# Substitutions in a nanobody against a MurR/RpiR family regulator

The target is a MurR/RpiR family transcriptional regulator from Mesorhizobium.

Target sequence: MANVELLAARPVSQRPMPARNGRPTPPPTLVAALASGPKLVAKHPALGDFLRSRWADAAFMTATGMAEATGLPTTTLIRLLAALGYPNFRSFRDTVRAQLRST

Starting nanobody, numbered sequentially along the chain: EVQLVESGGGLVQPGRSLTLSCAASGFISEDNGFGWYRQAPGKQRELVAAISLVLTYYADSVKGRFTISRDNAKNSIYLQMNSLRPEDTALYYCARVYSFEDDDADVWGQGTQVTVSS

A model of the two together, with the target as the first chain:
């Protein structure tokens, strides 16, 4: 992580999620996870906002980096991703990377 | 279709500066990442700097001397190279990347030569 730095001190979760032609769409498994676990996501609004609008940033992050961006302890982030159907951070990140390549 | 075109390379003396530019065209999202790679004769191509919407990466060999930046309105990526050394001599490529690992690029420019020599 010493070689990766945050560009600007801006809240990641404040960006709206675009739903436009020619723009990345969220991974289908992420859409399904958010639909099936609304109470879990509501308890963690910064994570919910990240997953809805900034999921693509995770392609370039570590688990610690995403935990920081969402205001969670890293172990909590990992447990929440597992509850959403992603057994570990790498599984989630690989899904995000694959979606970005396909779009 | 994404296309990347580099410019700004040249011959400079040690200690001088150069700015490389990369103009991106085609279907570009602000969520895309971009990187600068370099390859010197007889060496493997290496990622020296990369940028996403919210993160930058620098290899140890260039940290503190090189600065990557991005202008999304112009679809352009820049590499400011200060305090250049002979070992920075290489062909520099702009690439679209999906991580800050060395092998995650899918679109490449043709490259611009940087030569640092007395």
């Amino acid at each position: 992580m010493a070689n990766v730095e945050l560009l600007a001190a801006r809240p990641v979760s404040q960006r709206p999620m675009p739903a436009r032609n020619g723009r990345p769409t969220p991974p289908p498994t992420l859409v399904a996870a958010l639909a099936s676990g609304p109470k879990l996501v509501a308890k963690h609004p910064a994570l919910g906002d990240f997953l809805r609008s900034r999921w693509a940033d995770a392609a370039f992050m570590t688990a610690t980096g995403m935990a920081e961006a969402t205001g969670l302890p890293t172990t909590t982030l990992i447990r929440l991703l597992a509850a959403l159907g992603y057994p570990n951070f790498r599984s989630f990140r690989d899904t995000v990377r694959a979606q970005l390549r396909s779009t | 279709e994404v296309q990347l075109v580099e410019s700004g390379g040249g011959l400079v003396q040690p200690g001088r500066s150069l700015t490389l530019s990369c103009a991106a065209s085609g279907f570009i999202s602000e969520d895309n990442g971009f990187g600068w790679y370099r390859q010197a004769p007889g060496k493997q191509r290496e990622l020296v700097a990369a940028i996403s919407l919210v993160l930058t990466y620098y290899a140890d060999s260039v940290k503190g001397r090189f600065t990557i930046s991005r202008d999304n309105a112009k679809n352009s990526i820049y590499l400011q190279m200060n305090s250049l050394r002979p070992e920075d001599t290489a062909l520099y490529y702009c690439a679209r990347v999906y991580s800050f690992e060395d092998d995650d690029a899918d679109v490449w420019g043709q490259g611009t030569q940087v030569t640092v020599s007395s």

All structures and effects on binding described here are computed, not measured.

## Trial 1: I51→Y and Y58→F

What happens when the binder's CDR2 takes I51→Y and Y58→F?

Result: Predicted affinity is lower, and the starting design stays. Binder I51 rests against target L7, whereas the bulkier tyrosine only grazes target R10. Binder Y58 hydrogen-bonds through its backbone to target N3, but F58 holds no steady contact. The binder shifts: its E101 gains a salt bridge to target R93, while its V54 loses target L6 and L7 and its L55 loses target V4. Loosening CDR2 probably costs more than the new bridge repays.

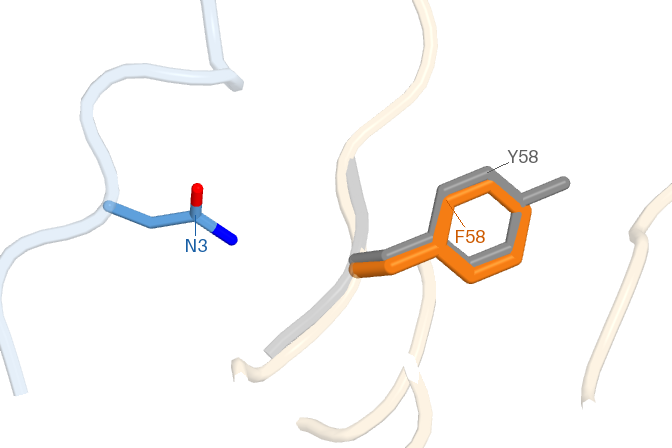
Y58→F near target N3, with the old binder laid onto the new pose, the old side chain gray, the new one orange and target residues blue. Here and below, any dashes link polar atoms that lie close in one sampled model; some don't hold up in repeat predictions, and the text doesn't count them.

## Trial 2: L53→Q and V97→Q

How does the binder fare with L53→Q in CDR2 and V97→Q in CDR3?

Result: Computed binding goes down sharply. Binder L53 lies against target R15, and binder V97 brushes target F60. With both made polar, the binder cannot be placed reliably. An amide may be a poor neighbor for the F60 ring, but the two effects are not separated.

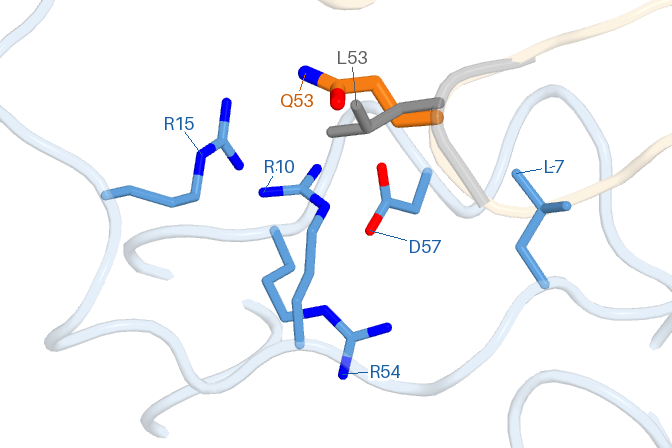
L53→Q with target L7, R10, R15, R54 and D57.

## Trial 3: S52→T and Y57→N

What do S52→T and Y57→N, both in CDR2, do to binding?

Result: The pair is predicted to be very harmful, and no dependable pose emerges. In the starting design, binder S52 sits against target F60 and binder Y57 against target N3. Threonine's extra methyl group may crowd F60, though the change at position 57 could also contribute.

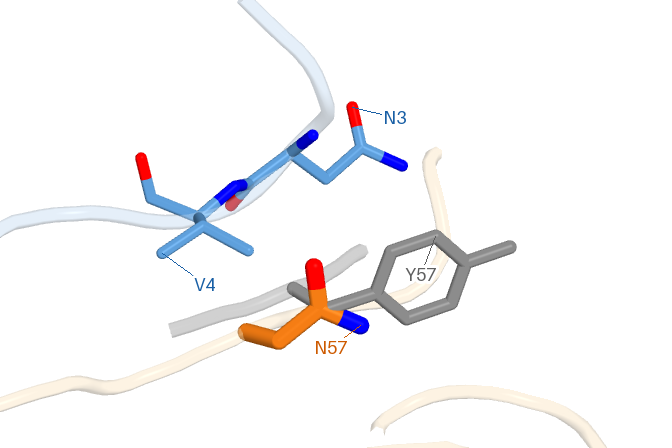
Y57→N beside target N3 and V4.

## Trial 4: S29→R and D104→E

Does S29→R in CDR1, with D104→E in CDR3, help or hurt?

Result: The modelled interaction gets much weaker. Binder S29 meets target P24, and binder D104 forms a salt bridge with target R101. Arginine needs far more room than serine, and glutamate keeps the negative charge but carries it farther out. Either could spoil the fit; the variant's placement is too uncertain to tell.

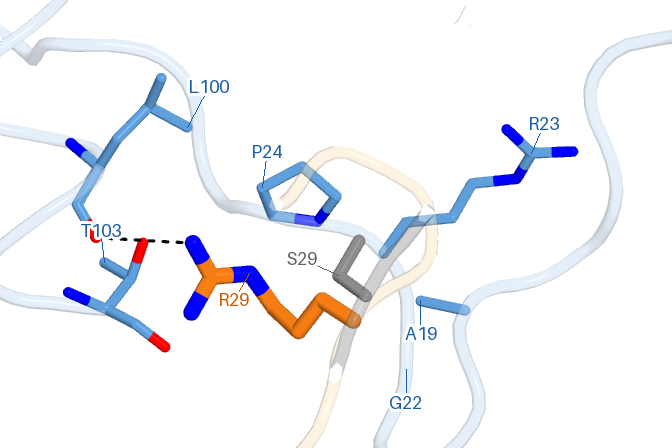
S29→R with target A19, G22, R23, P24, L100 and T103.

## Trial 5: Y57→Q and F100→I

What follows from replacing two aromatic rings, through Y57→Q in CDR2 and F100→I in CDR3?

Result: Predicted affinity is far lower, with no trustworthy pose. Before the change, binder Y57 touches target N3, while binder F100 lies against target V4 and F60. Isoleucine is still hydrophobic, but its branched shape may not cover that surface as a flat ring does.

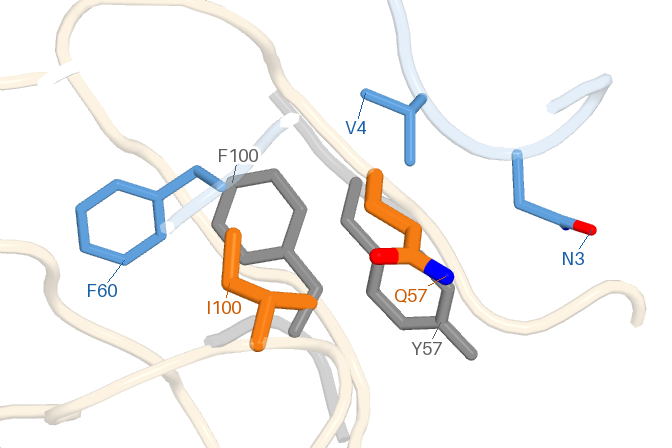
F100→I and Y57→Q laid onto the earlier pose, with target N3, V4 and F60.

## Trial 6: A59→K and D104→R

How does added positive charge, from A59→K in CDR2 and D104→R in CDR3, affect the design?

Result: It is predicted to impair binding severely, leaving the pose unresolved. Binder A59 has only a glancing contact with target N3. Reversing the charge of binder D104 replaces its attraction to target R101 with likely repulsion, a plausible cause that this pair does not isolate.

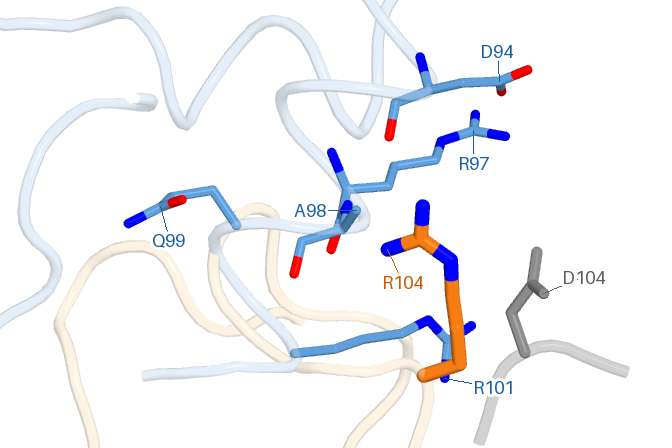
D104→R laid onto the earlier pose, with target D94, R97, A98, Q99 and R101.

## Trial 7: E30→D and D104→W

What is the effect of E30→D in CDR1 together with D104→W in CDR3?

Result: Computed binding goes down steeply, and the variant has no convincing placement. Both original residues form salt bridges, binder E30 with target R15 and binder D104 with target R101. The shorter aspartate may fall short of its partner, and tryptophan has no charge to offer.

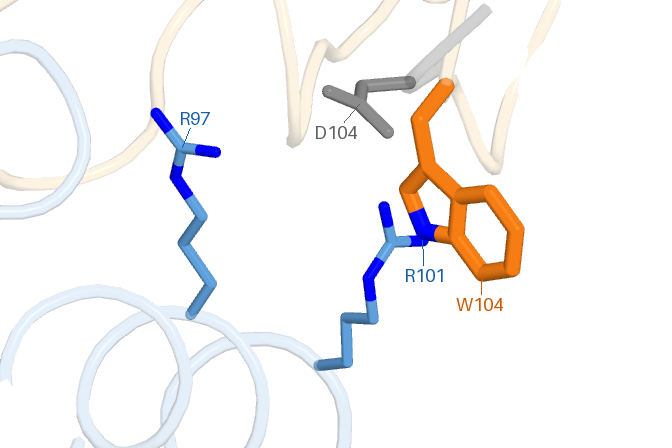
D104→W laid onto the earlier pose, near target R97 and R101.

## Trial 8: V54→R and Y98→F

How does the starting design respond to V54→R in CDR2 and Y98→F in CDR3?

Result: Predicted affinity is higher, and this becomes the best design so far. Binder V54 touches target L6 and D57. Arginine gives up L6 but keeps the backbone hydrogen bond to target L7 and adds a salt bridge to D57. It also lies against the target's own R54, despite their like charges. Binder F98 meets target L100 and R101 just as tyrosine does, so the hydroxyl looks dispensable. The new bridge may explain the gain, though neither substitution is tested alone.

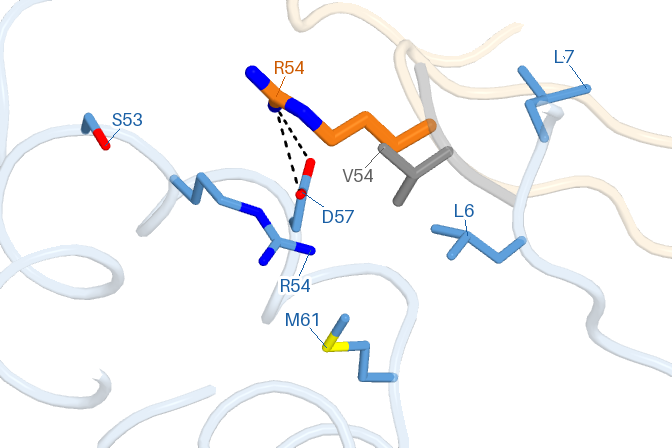
V54→R with target L6, L7, S53, R54, D57 and M61.

## Trial 9: I51→L and S52→L

What do two adjacent leucines, I51→L and S52→L, do in CDR2?

Result: The modelled interaction gets far weaker than in the best design so far, and no reliable pose is found. Binder I51 contacts target L7, and binder S52 contacts target F60. The first substitution moves a branch, while the second adds considerable bulk where there may be little room.

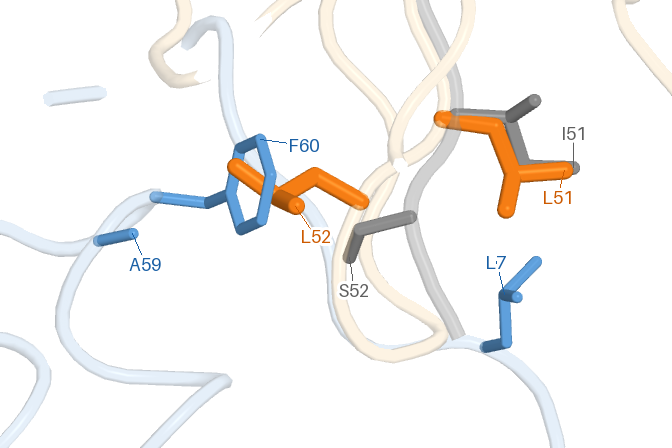
S52→L and I51→L laid onto the earlier pose, with target L7, A59 and F60.

## Trial 10: S29→A, S52→A, A59→G and F100→V

What if side chains shrink in all three loops, through S29→A, S52→A, A59→G and F100→V?

Result: The set is predicted to be strongly harmful, and the binder's position becomes uncertain. Binder S29 and A59 only skim the target, but binder S52 and F100 both press on target F60. Trimming them may leave that ring poorly covered, and glycine may also loosen CDR2.

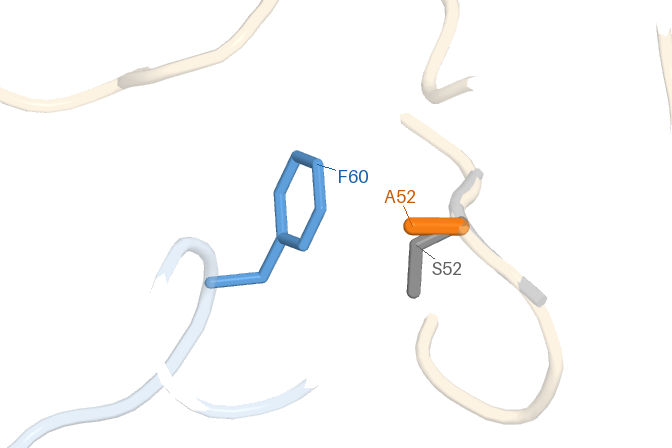
S52→A laid onto the earlier pose, beside target F60.

## Trial 11: D31→L, L53→Q, Y57→W and Y58→S

What comes of combining D31→L in CDR1 with L53→Q, Y57→W and Y58→S in CDR2?

Result: Computed binding goes up, and all four are carried forward. Binder D31 touches target P24 and A56 but sits near the like charge of target D57. Leucine removes that charge and extends the packing to target R23 and W55. Binder L53, by now only grazing target L7, becomes a glutamine that hydrogen-bonds to the backbone of target S53. Binder W57 reaches target V4 as well as N3, and binder S58 retains a backbone hydrogen bond to N3.

Target D57 loses its salt bridge with binder R54 but gains hydrogen bonds from binder S52 and the backbones of Q53 and R54. Better packing and this polar network may share the credit. Since L53→Q is tolerated here, V97→Q becomes the likelier culprit in trial 2, although the backgrounds differ.

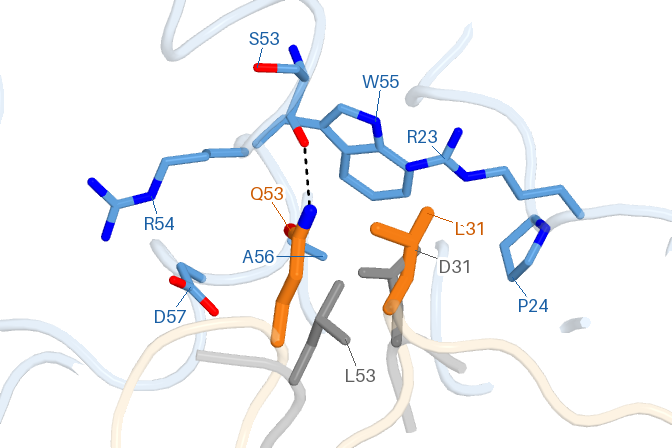
D31→L and L53→Q with target R23, P24 and S53 through D57.

## Trial 12: S52→N and R54→V

How does CDR2 take S52→N alongside R54→V, which restores the original valine?

Result: Predicted affinity is much lower, without a credible pose. Binder S52 now both hydrogen-bonds to target D57 and touches target F60, an arrangement that asparagine may not reproduce. Valine also removes the long binder side chain that lies against target R54, so either change could matter.

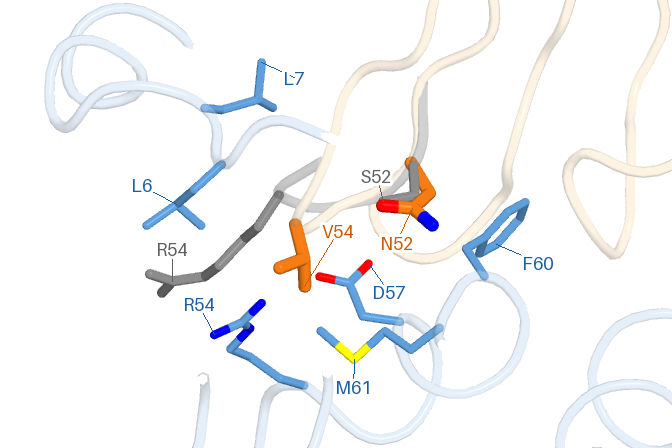
R54→V and S52→N laid onto the earlier pose, with target L6, L7, R54, D57, F60 and M61.

## Trial 13: F98→M and F100→L

What happens when CDR3 receives F98→M and F100→L?

Result: Together they are predicted to impair binding greatly, and the complex cannot be modelled with confidence. Binder F98 rests on target L100 and R101 and hydrogen-bonds through its backbone to target R97; binder F100 meets target V4 and F60. Both replacements are hydrophobic, which suggests that ring shape matters at one or both positions.

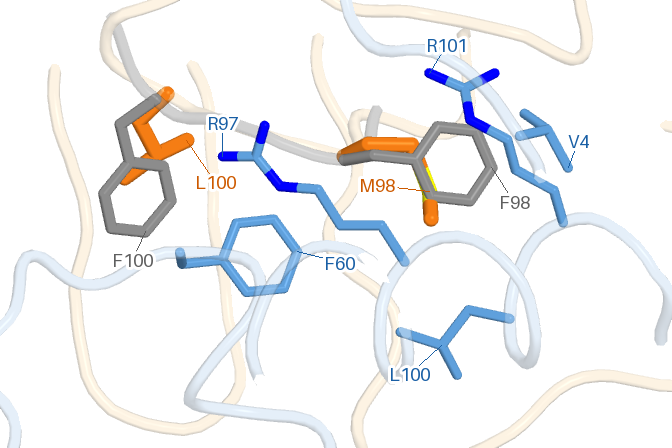
F98→M and F100→L with target V4, F60, R97, L100 and R101.

## Trial 14: G26→Y, F27→N, R54→Y and F98→E

How do G26→Y and F27→N in CDR1, R54→Y in CDR2 and F98→E in CDR3 act together?

Result: Computed binding goes down a long way, with no clear pose. Binder G26 makes a backbone hydrogen bond to target N21, which binder F27 just brushes. Tyrosine at 54 would bring a rigid ring near target R54 and D57, and glutamate at 98 would set a charge against hydrophobic target L100. No single cause can be assigned.

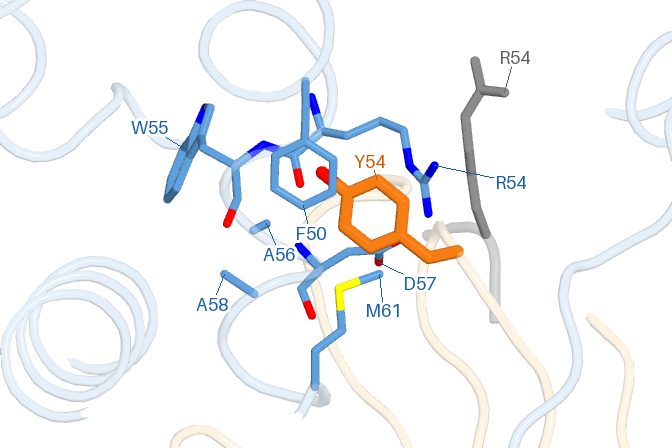
R54→Y laid onto the earlier pose, with target F50, R54 through A58, and M61.

## Trial 15: G26→E, N32→V, V97→W and D106→E

What is the outcome of G26→E and N32→V in CDR1 plus V97→W and D106→E in CDR3?

Result: The modelled interaction gets much weaker, and its geometry is uncertain. Binder N32, V97 and D106 only lightly touch target L100, F60 and R101, respectively, so lost contacts explain little. Tryptophan may be too large beside F60, or binder position 26 may need glycine's flexibility to reach target N21.

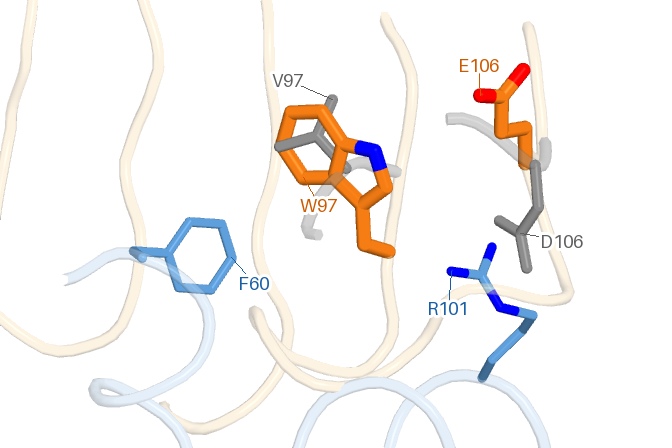
V97→W and D106→E laid onto the earlier pose, near target F60 and R101.

## Trial 16: W57→R and D106→S

Does W57→R in CDR2, with D106→S in CDR3, help or hurt?

Result: The pair is predicted to improve binding, and both are kept. Binder W57 lies on target N3 and V4, and binder D106 grazes target R101, yet neither replacement makes a lasting contact. Instead the binder shifts. Its I51 and R54 release target L7, and its L55 trades target V4 for F60. Binder R96 gains a hydrogen bond to the backbone of target L100, and binder S99 settles against target R97. The benefit seems indirect, coming from a closer fit to the target's helices.

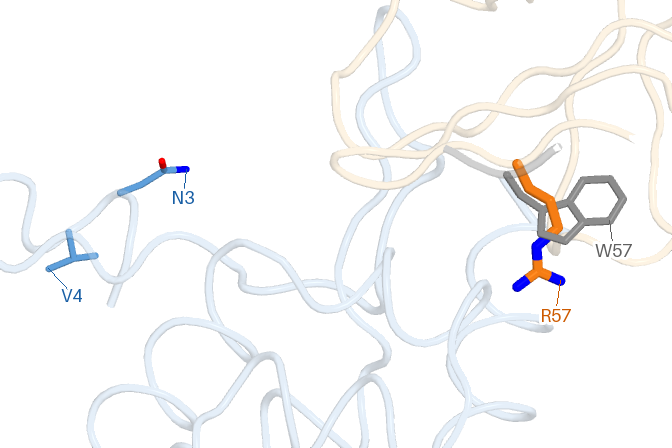
W57→R with target N3 and V4.

## The resulting design

Trial 16 gives the best design overall, with far higher predicted affinity than the start. It carries D31→L, L53→Q, V54→R, Y57→R, Y58→S, Y98→F and D106→S.

Final sequence: EVQLVESGGGLVQPGRSLTLSCAASGFISELNGFGWYRQAPGKQRELVAAISQRLTRSADSVKGRFTISRDNAKNSIYLQMNSLRPEDTALYYCARVFSFEDDDASVWGQGTQVTVSS

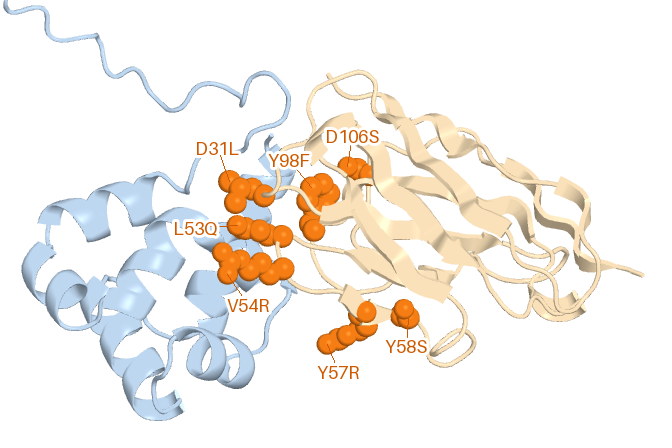
The whole final complex, with the target pale blue, the binder pale orange and side chains that differ from the start as orange spheres.

## What this target wants from a binder

The predictions favor a binder that covers target F60 with hydrophobic side chains, here L55, V97 and F100, and offers hydrogen bonds to target D57. Those bonds come from a small serine at binder position 52 and the backbones of binder Q53 and R54. At binder position 31, leucine appears to suit target P24, W55 and A56 better than an acid does. Around target L100 and R101, the favored binder has an aromatic ring at 98, aspartate at 104 for the salt bridge, and R96 reaching the target backbone. Contacts with the target's N-terminal stretch can apparently be traded for a better fit on the helices.

The predictions disfavor designs that replace binder S52 or D104, remove the rings at 98 or 100, or put a polar or bulky residue at 97. Because every trial combines substitutions, these preferences are inferences from recurring patterns.